Target, topology modulation protein from Thalassovita: MMRRVYITGASGAGVSTLGKALAATLNVPQADIDDYYWLPTEIPFSTRRRVTDRISLLETALGPKGWVLSGSFESWADPLLGGLDLVVFVTAPTAVRLARLRAREKARFGDRIEPGGDMAGIHAGFMAWASRYDEPGFSGRNRTQHEDWLDANPYPVLRLNGTQPTAEQVKAVIDHPALAKTYA

Starting design, a 72-residue minibinder: QDEESRRKALRDFAEGFIRFIMREAEANGKEPTREELKRFLETFLRENNLSEEEKENLRRTFQEVLEELENQ

Predicted structure:
């Protein structure tokens, strides 16, 4: 009932897809951190939302009971991570991640991300940024930073292969001992 | 006409690209160097099938926009 799961990983690893499917299975609210990072301006990805506003909106979306939070952050969302039962870390090869990201952005923004569109440059920058996740010296969100965070994290960690079917990933989460203990 | 629209699109592309990277780097407590910004562009060029002429046009425009943003 009061189960709280944080799902994280590289952009395009399948974090949000797993989050939505898991939350539906657990019948709890789900929020994705990336939905709160930017203000909804005419040109997307132009103005970042204030951190305090991101936290307040996420708290409202998740509510006081069990929930699933998906996405990645640098530490600003730490106040949301109280009382976790499980952290899930999802990985996938860079080529798979980038293909998924492009497909998602195309579905969301359409021709705006294509050559000549008003988001073509923003989209290309995002893809170039996301492509460097596995570079240990990359200044942005990267595999080494995620691994370090996971090592310091006090909650149980489940590692999943994001190329597996979503249903199998959900099952692995639900069957994890850290969640099964709440049924004693 | 069409050439003006293409030049504007190229400049808008470069500005959007650069501003996104700068905003993301700022969120991570870092300011990207010119060299880092150029490396992001080279990543894009490597992963897209552009002609050498198209690559050079984008590199040139990218440099021009970088200089404009630095002088603001």
């Amino acid at each position: 009932m009061m189960r709280r799961v944080y799902i994280t990983g590289a952009s395009g690893a399948g974090v949000s897809t797993l989050g939505k499917a898991l939350a539906a299975t657990l019948n709890v609210p789900q929020a994705d951190i990336d939905d709160y990072y930017w203000l909804p301006t005419e040109i997307p990805f132009s103005t970042r939302r204030r951190v305090t506003d991101r936290i307040s909106l996420l708290e409202t979306a998740l509510g006081p009971k069990g929930w699933v939070l998906s996405g990645s952050f640098e530490s600003w969302a730490d106040p949301l991570l109280g009382g976790l039962d499980l952290v899930v870390f999802v990985t996938a090869p860079t080529a798979v991640r980038l293909a998924r990201l492009r497909a998602r952005e195309k579905a969301r923004f359409g021709d705006r991300i294509e050559p000549g569109g008003d988001m073509a440059g923003i989209h290309a920058g995002f893809m170039a940024w996301a492509s460097r996740y596995d570079e240990p010296g990359f200044s942005g969100r990267n595999r080494t930073q995620h691994e370090d965070w996971l090592d310091a994290n006090p909650y149980p960690v489940l590692r999943l292969n994001g190329t597996q079917p979503t249903a199998e990933q959900v099952k692995a989460v639900i069957d994890h001992p850290a969640l099964a203990k709440t049924y004693a | 006409q069409d050439e003006e629209s293409r030049r504007k699109a190229l400049r808008d592309f470069a500005e959007g690209f650069i501003r996104f990277i700068m905003r993301e780097a700022e969120a991570n407590g870092k300011e990207p160097t010119r060299e880092e910004l150029k490396r992001f562009l080279e990543t894009f060029l490597r992963e897209n099938n552009l002609s050498e002429e198209e690559k050079e046009n984008l590199r040139r425009t990218f440099q021009e926009v970088l200089e404009e943003l630095e002088n603001q």

The site includes a target helix carrying Ala120 to Arg132, where Gly121 and Gly125 leave the surface open beside Phe126 and Trp129. Target loops add Trp38, Phe45, Arg48, Glu74 and Phe138 to Arg141. The binder lays Phe13, Phe17, Phe20 and Ile21 of its first helix along the target helix, while its second helix contributes Phe40 and Phe44.

All structures and binding effects here are computed predictions, not measurements. Each step modifies the incumbent, the best design so far.

## Step 1: E24Y and F40I

For E24Y with F40I, predicted binding points sharply downward. In the incumbent, Glu24 rests on the target's Trp129, and Phe40 on its Ala128, Trp129, Arg132 and Phe138. The variant has no reliable placement. A new ring at 24 and a lost ring at 40 may both disturb the fit around that tryptophan, but their effects cannot be separated.

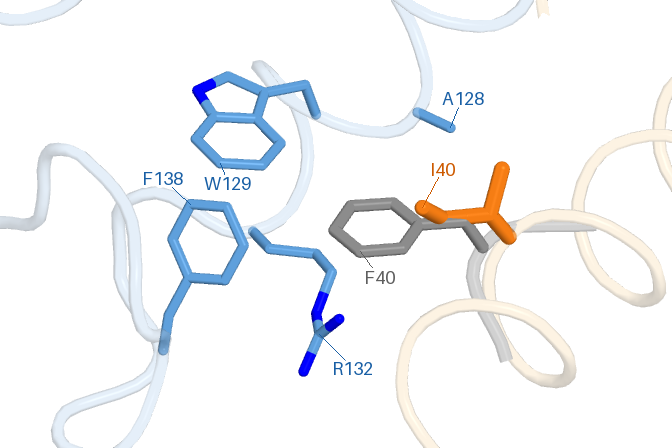
F40I laid onto the earlier pose near target Ala128, Trp129, Arg132 and Phe138, with the old side chain gray, the new one orange and target residues blue. Throughout, dashed lines are the polar contacts of just the one model drawn; only those that persist from model to model count as bonds in the text.

## Step 2: F44Y

The F44Y variant's predicted engagement with the target intensifies, and it becomes the incumbent. Tyr44, on the second helix, lies against the target's Ala124 just as phenylalanine did, while binder Phe20 slips off target Trp129. A hydroxyl can suit a ring that is partly exposed to water, but the contacts do not explain the gain.

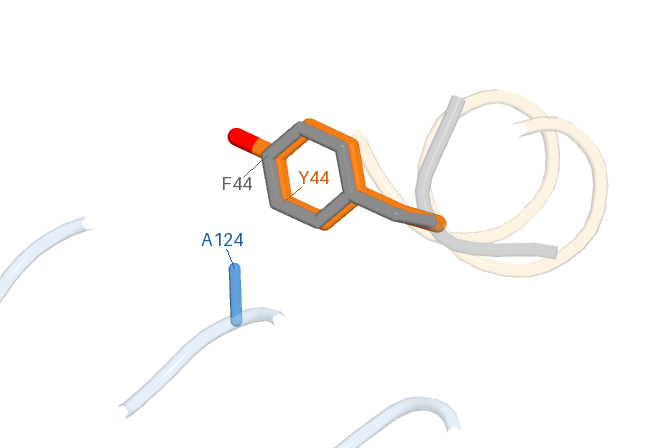
F44Y beside target Ala124.

## Step 3: I21N

Introduce I21N and the prediction is a steep decline in binding. Ile21 covers the target's Gly125 and Trp129, whereas with asparagine no dependable complex emerges. In this background, a polar amide seems a poor substitute for hydrocarbon on that nonpolar patch.

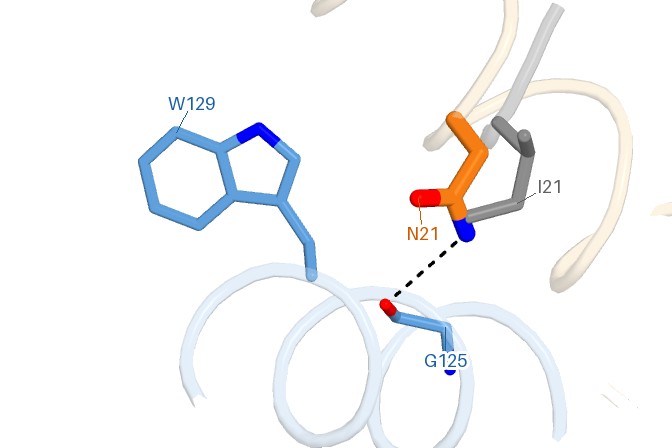
I21N near target Gly125 and Trp129.

## Step 4: F13Y and E26M

As far as predicted binding goes, F13Y with E26M is highly detrimental. Phe13 sits on the target's Ala120, Gly121 and Ala124, and Glu26 only grazes its Arg48. The variant's position is uncertain. Burying a hydroxyl or removing a negative charge could each be costly.

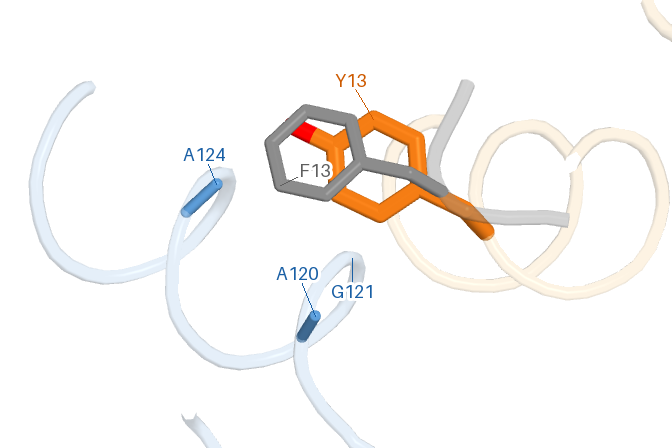
F13Y near target Ala120, Gly121 and Ala124.

## Step 5: F40W and Y44F

Our model suggests that F40W with Y44F greatly hinders recognition of the target. No trustworthy arrangement remains for either side chain. Since Y44F merely restores the starting residue, suspicion falls on Trp40, which may be too bulky for the space beside the target's Trp129, Arg132 and Phe138.

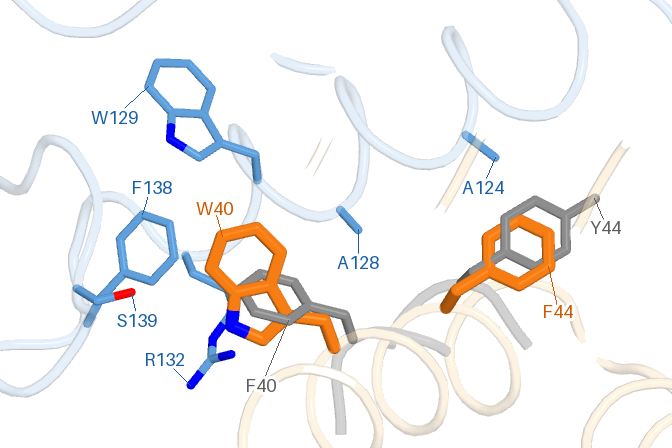
F40W and Y44F with target Ala124, Ala128, Trp129, Arg132, Phe138 and Ser139.

## Step 6: R23Q and E26L

With R23Q and E26L, the predicted direction of binding is downward. Arg23, on the first helix, hydrogen-bonds to the backbone of the target's Phe45 and Ser46, and the shorter glutamine keeps only the Ser46 bond. Leu26 finds no lasting partner, and binder Ala27 leaves target Arg48. The grip on this loop appears looser, though either change could be responsible.

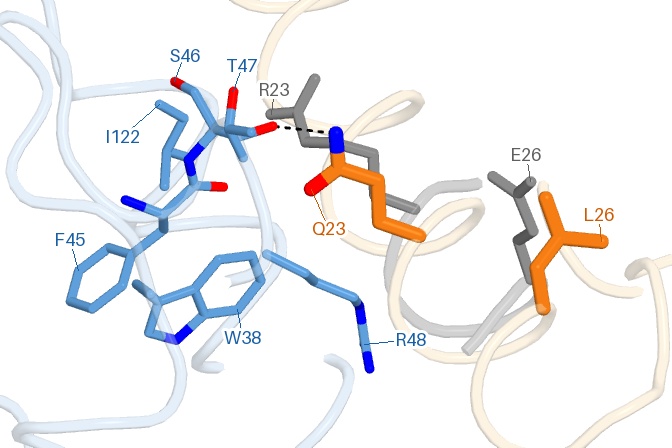
R23Q and E26L near target Trp38, Phe45, Ser46, Thr47, Arg48 and Ile122.

## Step 7: F20W and E26R

Engagement of the F20W, E26R variant is expected to fade severely. Trp20 retains the target's Ile122, Gly125 and Phe126 but trades its Phe45 for Trp129, so the larger ring may sit less well. Arg26, like the glutamate, only brushes target Arg48, but now brings a positive charge near another. Either could account for the loss.

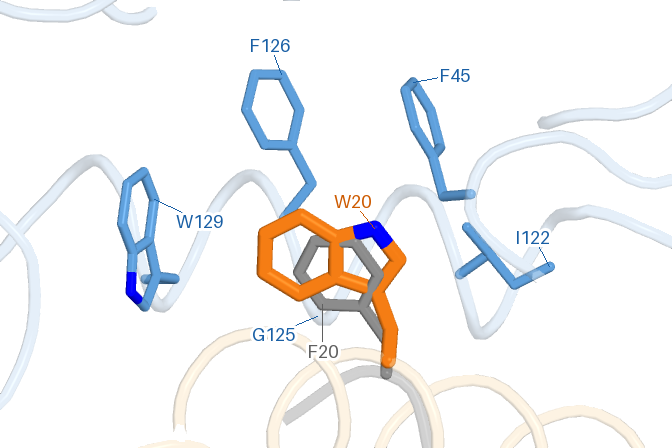
F20W among target Phe45, Ile122, Gly125, Phe126 and Trp129.

## Step 8: G16Q

Introduce G16Q and computed binding declines heavily. Gly16, in the first helix, makes only glancing contact with the target's Gly121 and Ile122, and the variant cannot be placed with confidence. In this incumbent, the close approach of the helices may leave a side chain hard to accommodate.

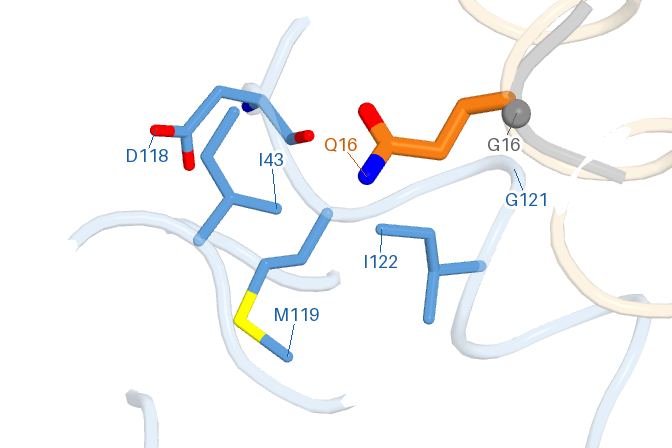
G16Q laid onto the earlier pose near target Ile43, Asp118, Met119, Gly121 and Ile122.

## Step 9: A27R and F40Q

For predicted binding, A27R with F40Q is beneficial, and both changes enter the incumbent. Ala27, late in the first helix, simply touched the target's Arg48. Arg27 reaches an acidic patch, forming salt bridges with target Asp34 and Glu74, lying against Tyr37 and bonding to the Ser72 backbone, despite the nearby positive Arg141.

Gln40 gives up much of the ring's packing but stays on target Arg132 and hydrogen-bonds to the Trp129 backbone. Position 40 can evidently do without a ring here. The salt bridges are an attractive explanation, but neither change is tested alone.

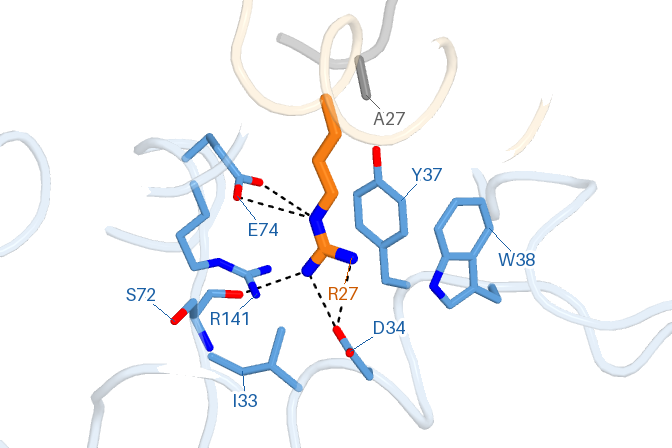
A27R with target Ile33, Asp34, Tyr37, Trp38, Ser72, Glu74 and Arg141.

## Step 10: P32L

Our model suggests that P32L hinders recognition. Pro32, in the loop between the binder's helices, skims the target's Ser139, and leucine makes no persistent contact. Binder Glu36 gains a salt bridge to target Arg132 but leaves Phe138, while binder Phe20 and Ala25 lose target Phe45 and Ser139, respectively. Proline's rigidity may help hold the helices in register.

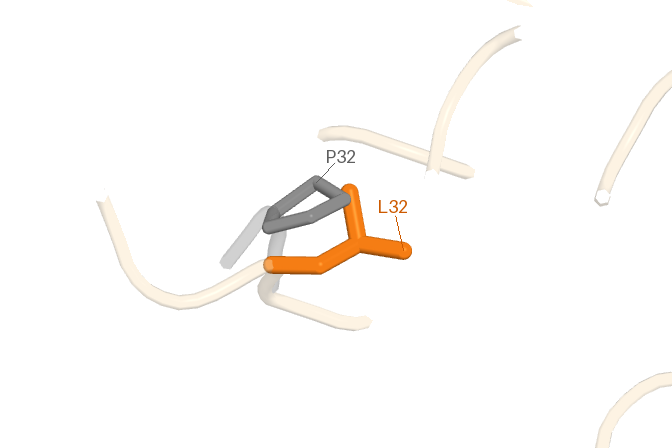
P32L, with the old binder laid onto the new pose and no target residue close enough to draw.

## Step 11: F17Q and K30V

F17Q with K30V sends predicted binding far downward. Phe17 spreads over the target's Gly121, Ala124, Gly125 and Ala128, and Lys30 in the binder's loop leans on target Ser139. The variant has no well-defined pose. Such small target residues invite a broad, flat ring, which glutamine cannot supply, but Val30 may share the blame.

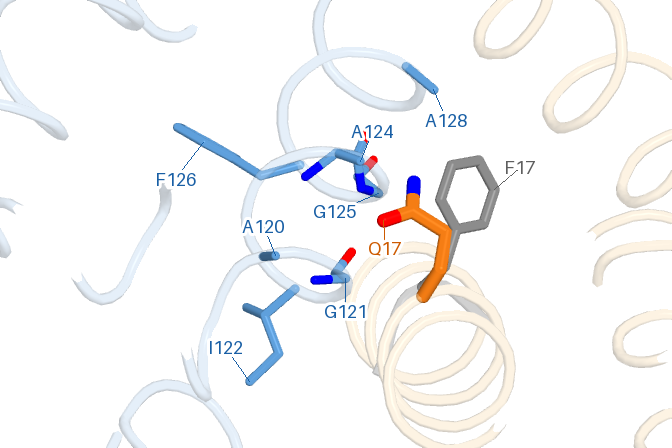
F17Q laid onto the earlier pose near target Ala120, Gly121, Ile122, Ala124, Gly125, Phe126 and Ala128.

## Step 12: A25G and E36L

The A25G, E36L variant's engagement likely fades drastically. In the incumbent, Ala25 touches the target's Ser139, while Glu36 hydrogen-bonds to that serine and rests on target Phe138. No convincing complex survives. Leucine's side chain cannot make those bonds and glycine tends to destabilize helices, so both are plausible causes.

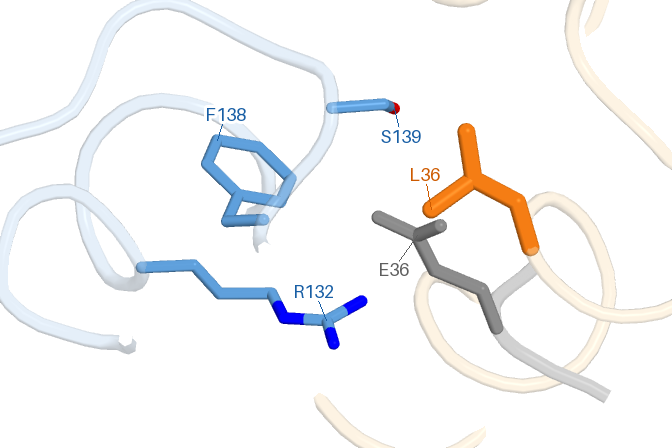
E36L near target Arg132, Phe138 and Ser139.

## Step 13: N28S and E31Y

Introduce N28S with E31Y and the model gives a large decline in binding. Asn28, at the end of the first helix, hydrogen-bonds to the target's Gln145 and the backbone of its Ser139 and Gly140. Serine loses these bonds, probably for lack of reach. Loop position 31 has no steady target partner before or after, though an indirect effect remains possible.

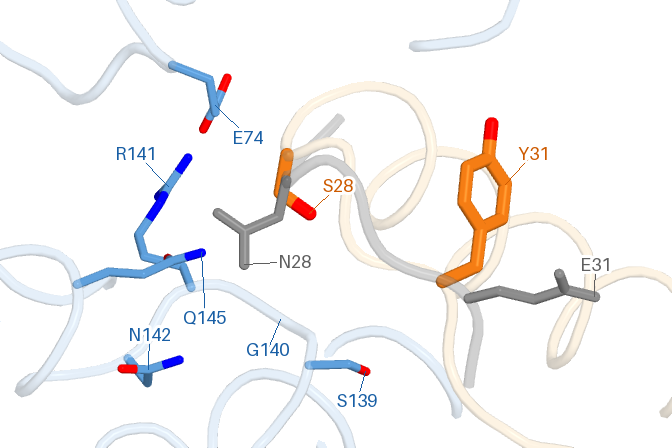
N28S and E31Y with target Glu74, Ser139, Gly140, Arg141, Asn142 and Gln145.

## Step 14: F13L and P32L

In terms of modelled binding, F13L with P32L is very detrimental. Leu13 loses the target's Ala120 and hardly reaches its Gly121 and Ala124, and binder Phe17 also leaves Gly121. Leu32 again has no stable contact. P32L alone costs less, which suggests that shrinking residue 13 adds damage.

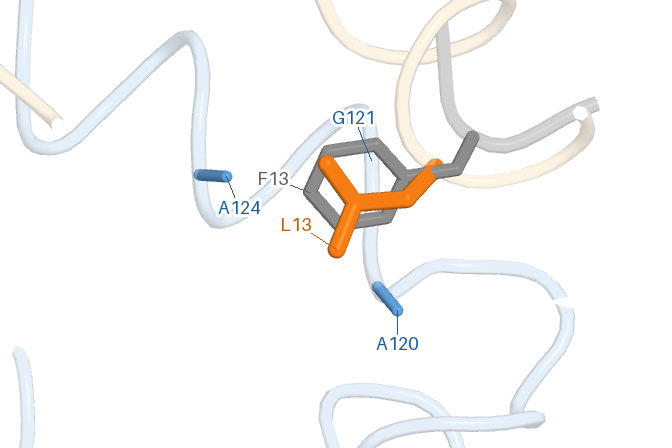
F13L near target Ala120, Gly121 and Ala124.

## Step 15: R27K and K30V

Our model suggests that R27K with K30V strongly hinders recognition. Lys27 stays on the target's Tyr37 and near its positive Arg141, but loses the bonds to Asp34, Glu74 and Ser72. Val30 scarcely meets target Ser139. Arginine's forked head may bridge the acids in a way lysine cannot, although K30V, common to two large losses, clouds that reading.

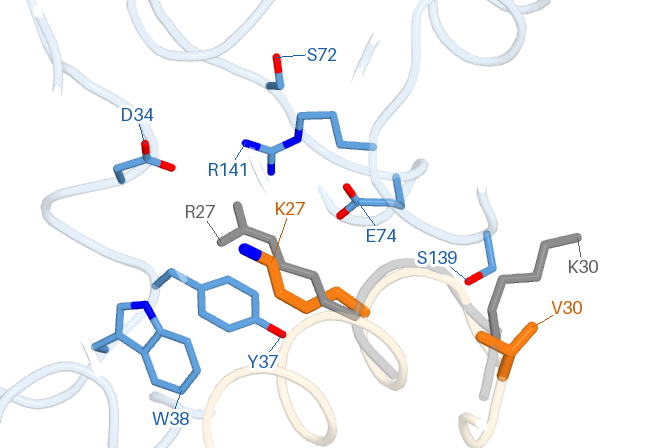
R27K and K30V with target Asp34, Tyr37, Trp38, Ser72, Glu74, Ser139 and Arg141.

## Step 16: E24M and N28E

For E24M with N28E, predicted binding points upward, and the pair joins the incumbent. Met24 lies on the target's Trp129 as glutamate did, but offers the ring a nonpolar partner. Glu28 exchanges asparagine's hydrogen bonds for a salt bridge with target Arg141, staying on Gly140 and coming near the like-charged Glu74. Binder Glu36 also pairs with target Arg132. Both changes make chemical sense, and their shares are unknown.

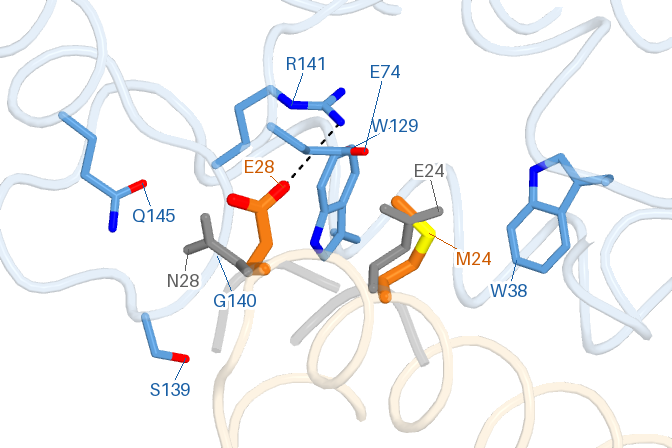
N28E and E24M with target Trp38, Glu74, Trp129, Ser139, Gly140, Arg141 and Gln145.

## Step 17: G16Q and I21N

The G16Q, I21N variant's engagement likely remains about steady, so the incumbent stays. Gln16 hydrogen-bonds to the backbone of the target's Asp118, Gly121 and Ile122. Asn21 loses target Trp129 but bonds to the Gly125 backbone.

Each change alone was very damaging in an earlier incumbent. They may compensate for each other, or the contacts acquired since may hold the binder in place while the amides find partners. A substitution's effect can depend on the rest of the design.

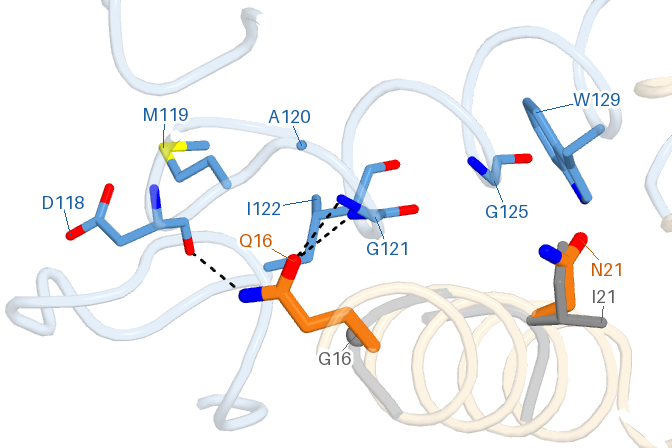
G16Q and I21N with target Asp118, Met119, Ala120, Gly121, Ile122, Gly125 and Trp129.

## Step 18: E26Q

Introduce E26Q and the forecast is a decline in binding. Both side chains only graze the target's Arg48, but the variant loses the salt bridge from binder Glu36 to target Arg132 and the packing of binder Lys30 on target Ser139. Glutamine has nearly glutamate's shape, so the negative charge probably matters even without close contact. That fits the losses in the paired changes that put methionine, leucine or arginine here.

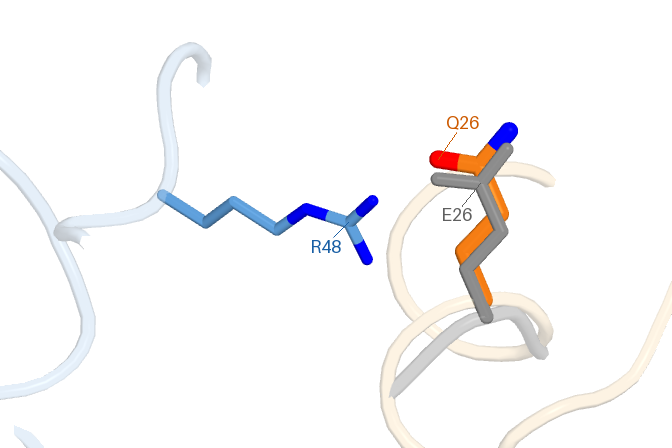
E26Q near target Arg48.

## The final design

The best design comes from step 16 and carries E24M, A27R, N28E, F40Q and F44Y. It has a confidently modelled interface and is predicted to bind far better than the start.

Final sequence: QDEESRRKALRDFAEGFIRFIMRMAEREGKEPTREELKRQLETYLRENNLSEEEKENLRRTFQEVLEELENQ

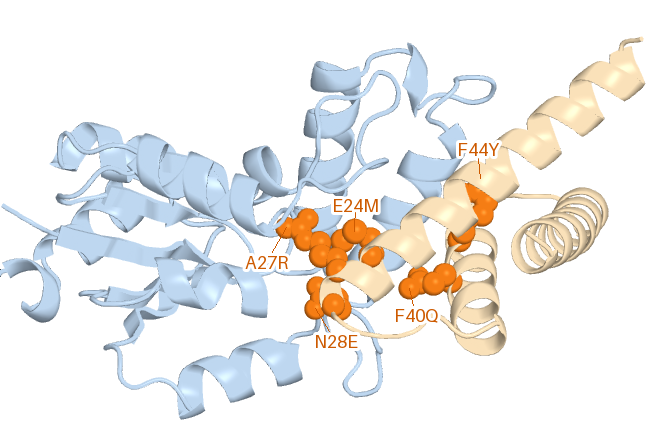
The final complex, target pale blue and binder pale orange, with side chains that differ from the start as orange spheres.

## What this target wants

The predictions favor flat rings over the small residues of the target helix, namely binder Phe13, Phe17 and Tyr44, with Phe20 between the target's Phe45 and Phe126. Binder Ile21 and Met24 give target Trp129 nonpolar cover.

Around this core they favor matched polar groups: binder Arg23 for the backbone of target Phe45 and Ser46, Arg27 for target Asp34 and Glu74, Glu28 for target Arg141, and Glu36 for target Arg132. They also support keeping the binder's Glu26, Lys30 and Pro32, and accept glutamine at 40.

They disfavor tryptophan at 20 or 40, leucine at 13, short or nonpolar replacements for the polar anchors, and loss of the charge at 26. Amides at 16 and 21 are tolerated only together in the later design, with no predicted gain. Many of these preferences come from paired changes and are less certain than those for Tyr44, Pro32 and Glu26, each tested alone.